The target is urease subunit gamma from Yersinia frederiksenii.

Target sequence: MQLTPREVEKLMIYTLSDVAFKRKARGLKLNYPEAVSIITVTAMEGARDGKSVEDVMKEASKVLTKDDVMDGVADLIPNVQVEAIFTDGSRLVTVHDPIK

Starting minibinder sequence: DDEVYDRGVYKLFRIRDEYGNEVIFLMFGDDGNTYVLFVRVPKDKQKYADSIIQAAIDKALEYKKATLLYYDAYEVPLPDGSYVFIVTLDVNQ

Predicted complex (target, then binder):
Amino acid sequence: MQLTPREVEKLMIYTLSDVAFKRKARGLKLNYPEAVSIITVTAMEGARDGKSVEDVMKEASKVLTKDDVMDGVADLIPNVQVEAIFTDGSRLVTVHDPIK
Amino acid sequence: DDEVYDRGVYKLFRIRDEYGNEVIFLMFGDDGNTYVLFVRVPKDKQKYADSIIQAAIDKALEYKKATLLYYDAYEVPLPDGSYVFIVTLDVNQ
């Protein structure tokens, strides 16, 4: 069975997010794509859970702090854009300055 | 032919290697000297892994108008039996 590009995208992001969450739980600092994957998946899952756009943005901006990531990673992520599926449709969510 | 989807902090690419294999990869990075690619290699295309990864690298360099200094890669298995290769590019722009 062949996956569409969007399905491949999600497969890769969710898998890296799972790896990244496990590393975070072990107290390891995350690299750039690990940090992005966690923020992205947090937003996507919040939308699927039926949360509002506002709540999704708020939660995705709280999932990681600067202490969770390698030096410099937070500065490389001024925003994260996520296409997320909400109960009332698909929306593009922008999480500004997601790592404080 | 070649497809690019902009997700902000990363871009999703669909291209082909020299053998006609579909190459789907993500490109993360700032506008500096380091980029990271997630390159999927389907289970049935394992013998083309080098060609698939090279095609993704070549496209990323073309897109960023950059010259490769060196790269490093490691793989992570995906739930469907394929692999994602995490490729870190150090470049000169």

All structures and outcomes here are a model's predictions, and none has been checked by experiment.

What does R7Y+I24F+F28I do to the starting binder?

Prediction: It is far less likely to bind, by the model. Originally, binder R7 forms a salt bridge with target E9, while I24 rests on target P5 and V8, and F28 on target Y32, P33 and V36. The candidate cannot be placed reliably, so its contacts offer no explanation. The start remains the working design.

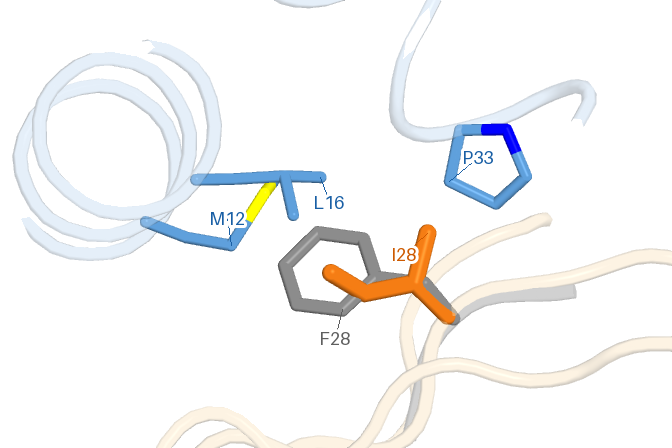
F28I near target M12, L16 and P33, with the old binder overlaid on the new pose (old side chain gray, new orange, target residues blue). Throughout, dashed lines are the polar contacts of just the one model drawn; the text goes by what most predictions agree on, which may be fewer bonds.

How does V9N+G29P+R40Y fare?

Prediction: The calculation strongly favors it. Binder V9 simply leans on target Y32 and V36, whereas N9 makes a backbone hydrogen bond to Y32, touches V36 and V80, and bonds to the target backbone at N79 and Q81. P29 trades glycine's hydrogen bond to target Y32 for packing, and Y40 extends arginine's contact with target V8 to M12. Both polar anchoring and nonpolar coverage may help, though their shares cannot be separated. This becomes the working design.

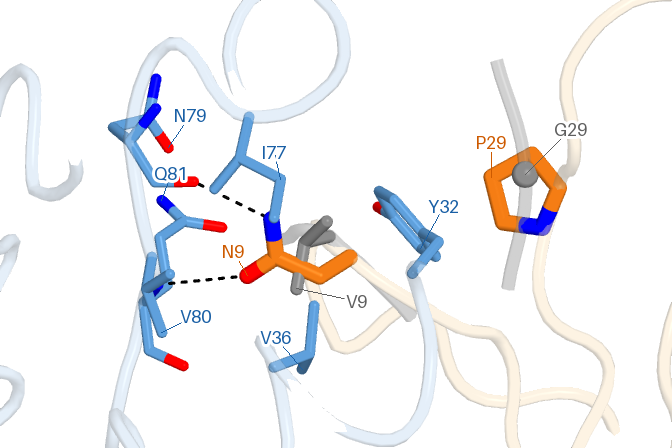
V9N and G29P beside target Y32, V36, N79, V80 and Q81.

What about R7K+N9I+L26F?

Prediction: This set is computed to be highly unfavorable, and is dropped. Isoleucine lacks the hydrogen-bonding amide of binder N9, and phenylalanine adds bulk where L26 meets target E9, M12 and I13. With no trustworthy placement, these are only possible causes.

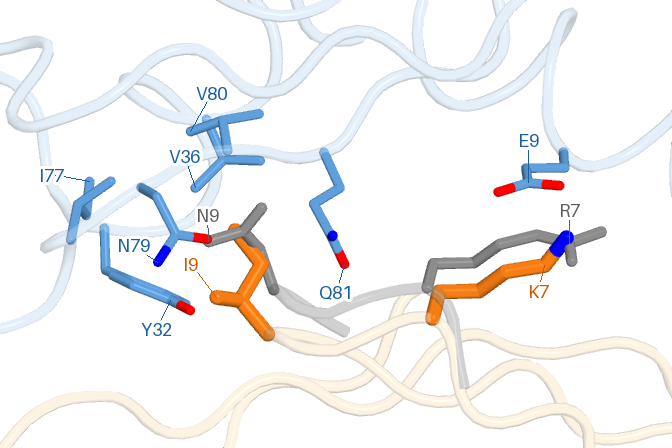
N9I and R7K with target E9, Y32, V36, N79 and Q81.

Does Y74E change anything?

Prediction: The candidate is about as likely to bind, by the model. On the binder's fifth strand, Y74 has no lasting target contact, while E74 forms a salt bridge with target R23. Small packing contacts disappear elsewhere, perhaps offsetting the new pair. Y74 stays.

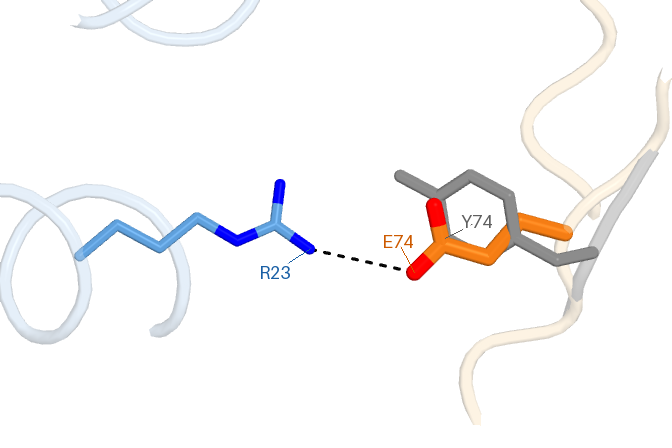
Y74E and target R23.

What happens with R7Y alone?

Prediction: It is strongly disfavored by the calculation. Tyrosine in this binder loop lies against target R6 and E9 but cannot reproduce the salt bridge to E9, and nearby packing thins. The charge pair seems to be worth keeping, even though it puts binder R7 near the positive target R6. Arginine is retained.

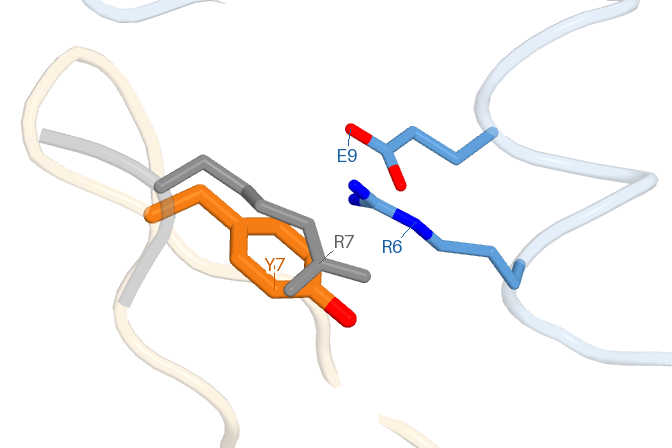
R7Y beside target R6 and E9.

And Y71V?

Prediction: The substitution is computed to be roughly neutral. Neither side chain at this position on the binder's fifth strand steadily touches the target, which probably explains the indifference. The working design is unchanged.

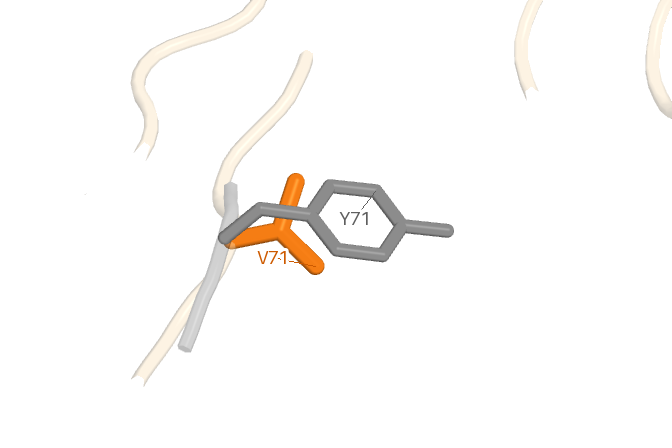
Y71V, with no target residue close enough to draw.

Where does I24Y+K43E+Y71F land?

Prediction: Binding becomes much less likely, by the model. Binder Y24 meets target P5 and V8 as isoleucine does, and positions 43 and 71 have no stable contact before or after. Packing is redistributed elsewhere, but the contacts do not clearly explain so large a drop. None is kept.

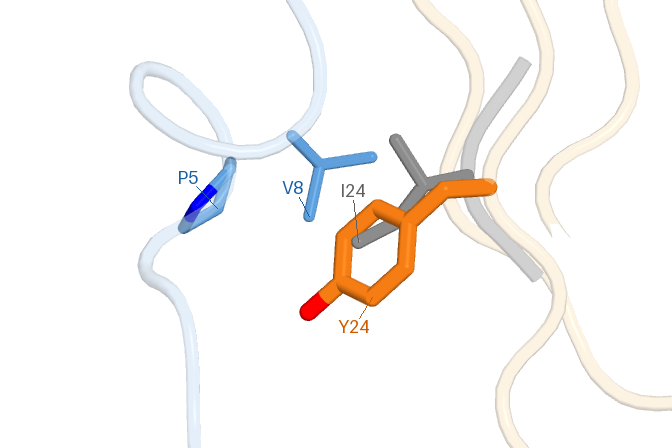
I24Y against target P5 and V8.

What comes of R7N+N9L+K43E?

Prediction: The calculation disfavors it. Binder N7 gives up the salt bridge to target E9. L9 preserves the packing and the backbone bond to target Y32 but loses the bonds to target N79 and Q81, while E43 stays out of contact. Either polar loss could be responsible, and the candidate is set aside.

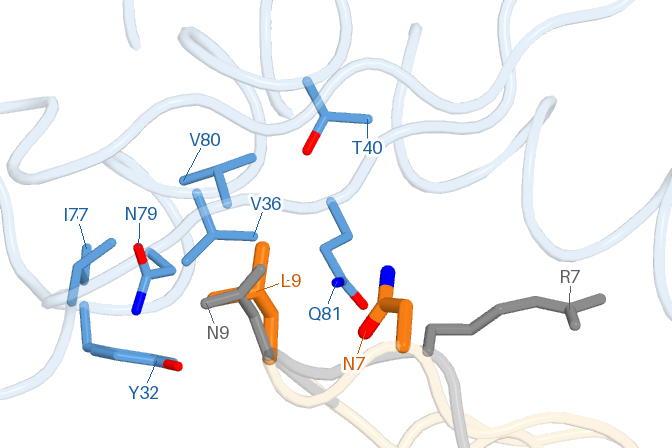
N9L and R7N with target Y32, V36, N79, V80 and Q81.

How about R14M+E22Y+V84W?

Prediction: Together they are computed to be very unfavorable. Binder M14 still touches target P5, but Y22 loses glutamate's hydrogen bond to target Q2. Where V84 sits on target M12, W84 only grazes L11. The whole binder shifts, possibly to accommodate tryptophan, and its N9 loses the backbone bond to target Y32. The working design stands.

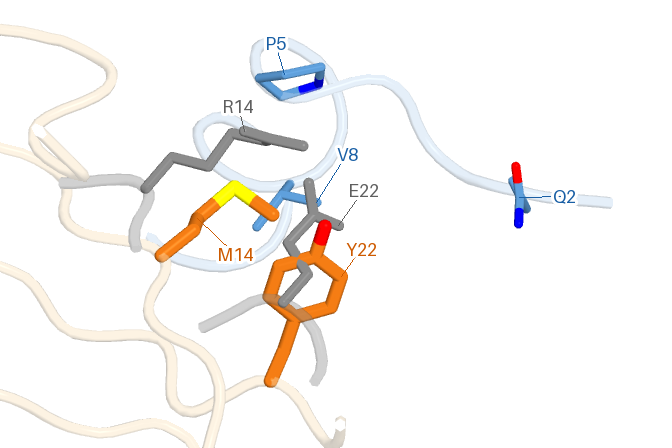
R14M and E22Y near target Q2, P5 and V8.

What is the effect of L26T+D31L+Y83S?

Prediction: This candidate is more likely to bind, by the model. Binder D31 hardly reaches target L76, whereas L31 settles against M70, G72, V73 and L76, a largely nonpolar patch suited to leucine. Next door, binder D30 gains a hydrogen bond to target N31. T26 surrenders most of leucine's contact with target E9, M12 and I13, and position 83 remains off the interface. L31 is a plausible contributor, but is not tested alone. All three enter the working design.

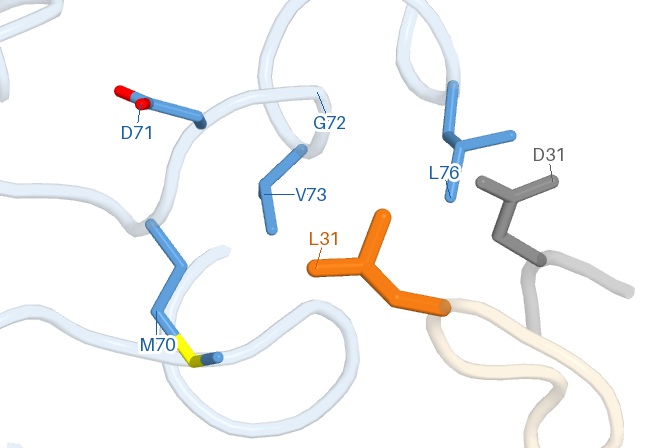
D31L with target M70, D71, G72, V73 and L76.

What does D30H do in the same loop?

Prediction: It is disfavored by the calculation. Binder D30 hydrogen-bonds to target N31 and the backbone of Y32. Histidine touches target N31, Y32 and M70 but makes neither bond, suggesting that packing is a poor replacement here. D30 stays.

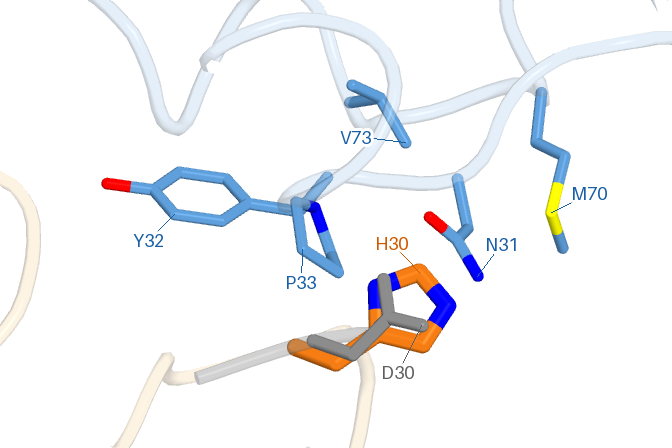
D30H among target N31, Y32, P33, M70 and V73.

How does the binder respond to R7G?

Prediction: It becomes less likely to bind, by the model. Without a side chain, binder position 7 loses its salt bridge and only brushes target E9 and Q81. Glycine may also loosen the loop. As with R7Y, the result points to the charge pair, and R7 is kept.

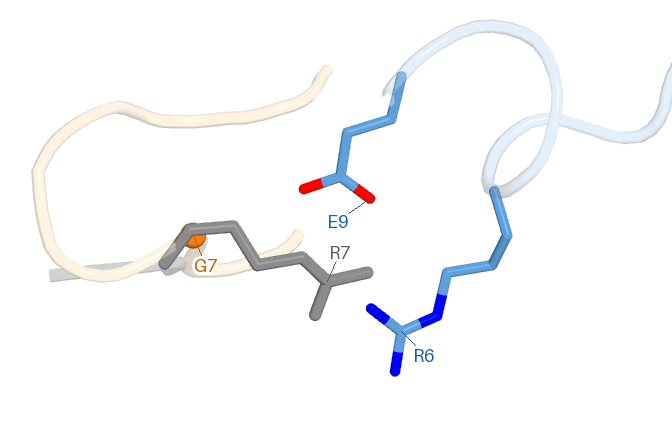
R7G near target R6 and E9.

What follows from R7K+N9W+Y40V?

Prediction: The calculation heavily disfavors the combination. Binder K7 retains the salt bridge to target E9, and V40 adds target L3 to the V8 and L11 contacts of Y40. W9 spreads over target Y32 and I77 through V80, but loses asparagine's bond to the Q81 backbone and its side-chain bond with Y32. Broader contact may not repay lost polar fit, although no substitution is isolated. All are discarded.

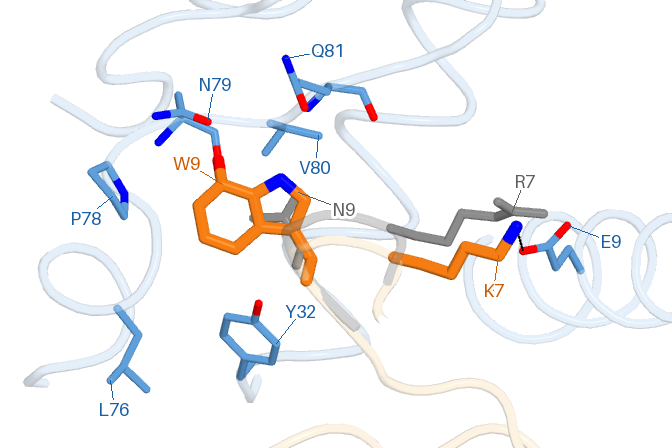
N9W and R7K with target E9, Y32, P78, N79, V80 and Q81.

What about D30F?

Prediction: It is computed to be strongly unfavorable, and is not adopted. The ring lies against target N31 and Y32 without aspartate's hydrogen bonds, and binder L31 loses touch with target M70. A bulky nonpolar group probably both removes an anchor and disturbs the loop.

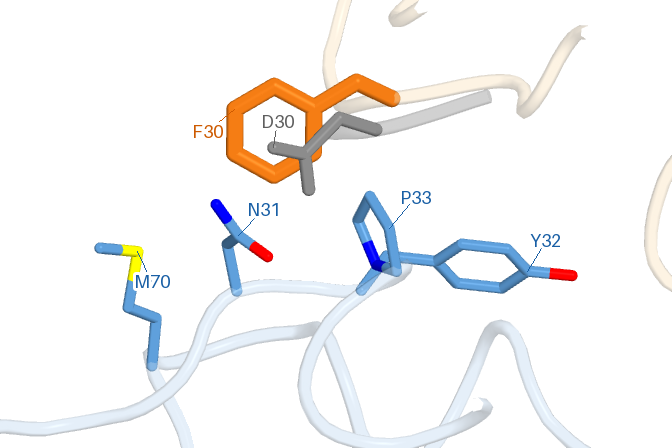
D30F beside target N31, Y32, P33 and M70.

How does F38L compare?

Prediction: The calculation favors it. On the binder's fourth strand, F38 contacts target M12, L16 and P33. Leucine exchanges P33 for I13, concentrating on one target helix, while binder Y40 regains target M12 and binder R14 regains target P5. The smaller side chain may let the sheet sit more snugly. L38 joins the working design.

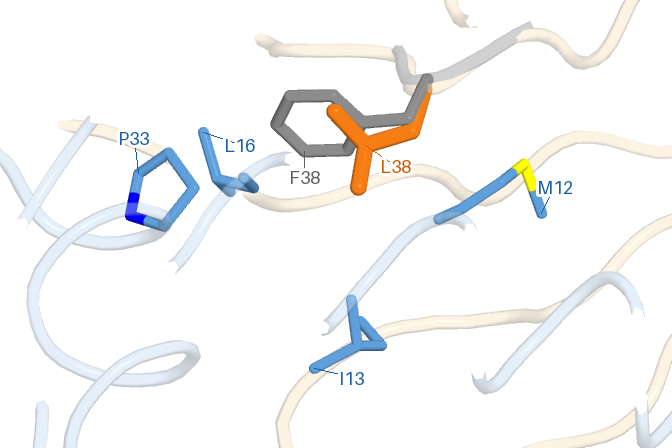
F38L with target M12, I13, L16 and P33.

Does Y10V matter?

Prediction: The candidate is slightly less likely to bind, by the model. Binder Y10 hydrogen-bonds to target E9 and rests against E9 and I13, while valine scarcely reaches E9. A new salt bridge between binder R7 and target E83 may soften the loss. Y10 remains.

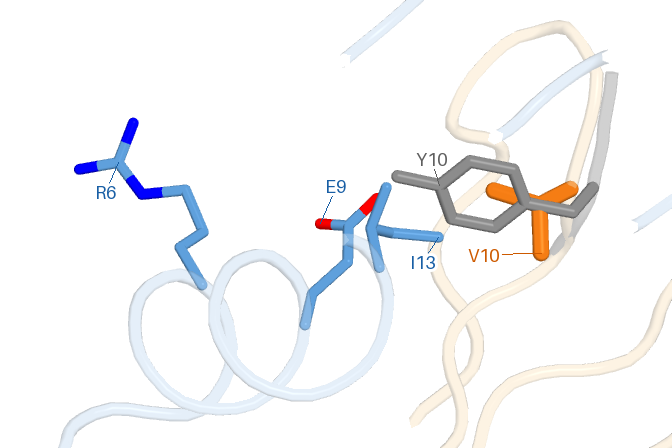
Y10V near target R6, E9 and I13.

What does D30Q bring?

Prediction: The calculation rates it about the same, so D30 stays. Glutamine loses the hydrogen bond to target N31 but keeps the one to the Y32 backbone. Since histidine and phenylalanine lose both, that backbone bond appears to matter more than a negative charge.

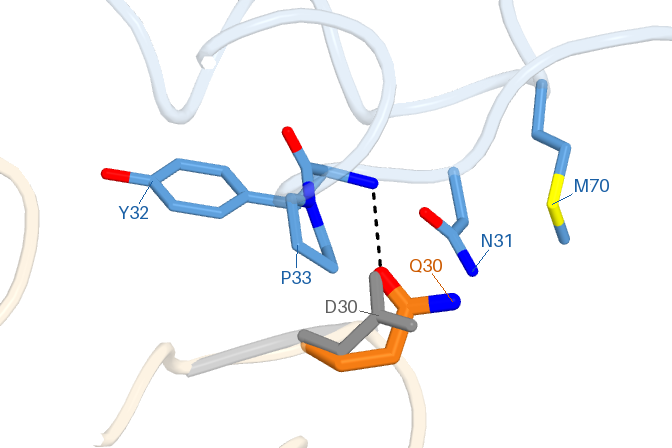
D30Q beside target N31, Y32, P33 and M70.

The best design overall carries V9N+L26T+G29P+D31L+F38L+R40Y+Y83S. It has a confidently modelled interface and is far more likely to bind than the start, by the model.

Final sequence: DDEVYDRGNYKLFRIRDEYGNEVIFTMFPDLGNTYVLLVYVPKDKQKYADSIIQAAIDKALEYKKATLLYYDAYEVPLPDGSSVFIVTLDVNQ

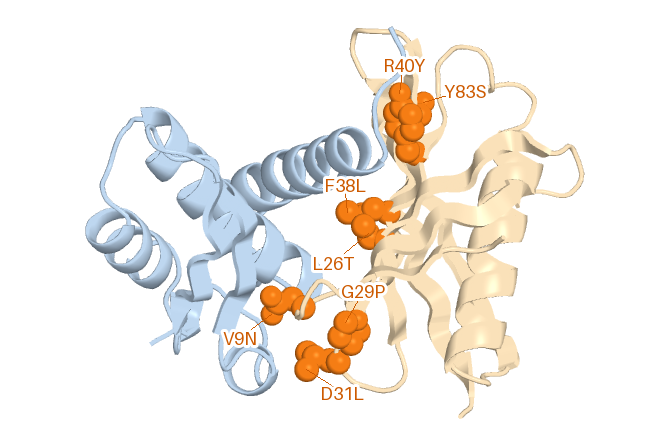
The final complex, with the target pale blue, the binder pale orange and side chains that differ from the start as orange spheres.

Against this target, the predictions favor a largely nonpolar sheet edged by precisely fitting loops. Binder I24, L38, Y40, L78 and V84 cover the target helix from P5 to L16, with leucine preferred to phenylalanine at 38. Binder F28 and P29 meet the region around target Y32, and L31 reaches the nonpolar patch from target M70 to L76.

In the binder's loops, they favor arginine at 7 and, more mildly, tyrosine at 10, both engaging target E9. Position 30 suits aspartate or glutamine, which can bond to the target's Y32 backbone. Asparagine at 9 appears to suit the target backbone at N79 and Q81, though it is only varied alongside other substitutions. The predictions argue against giving up the salt bridge to target E9, placing rings at binder position 30, or trading these polar anchors for bulk.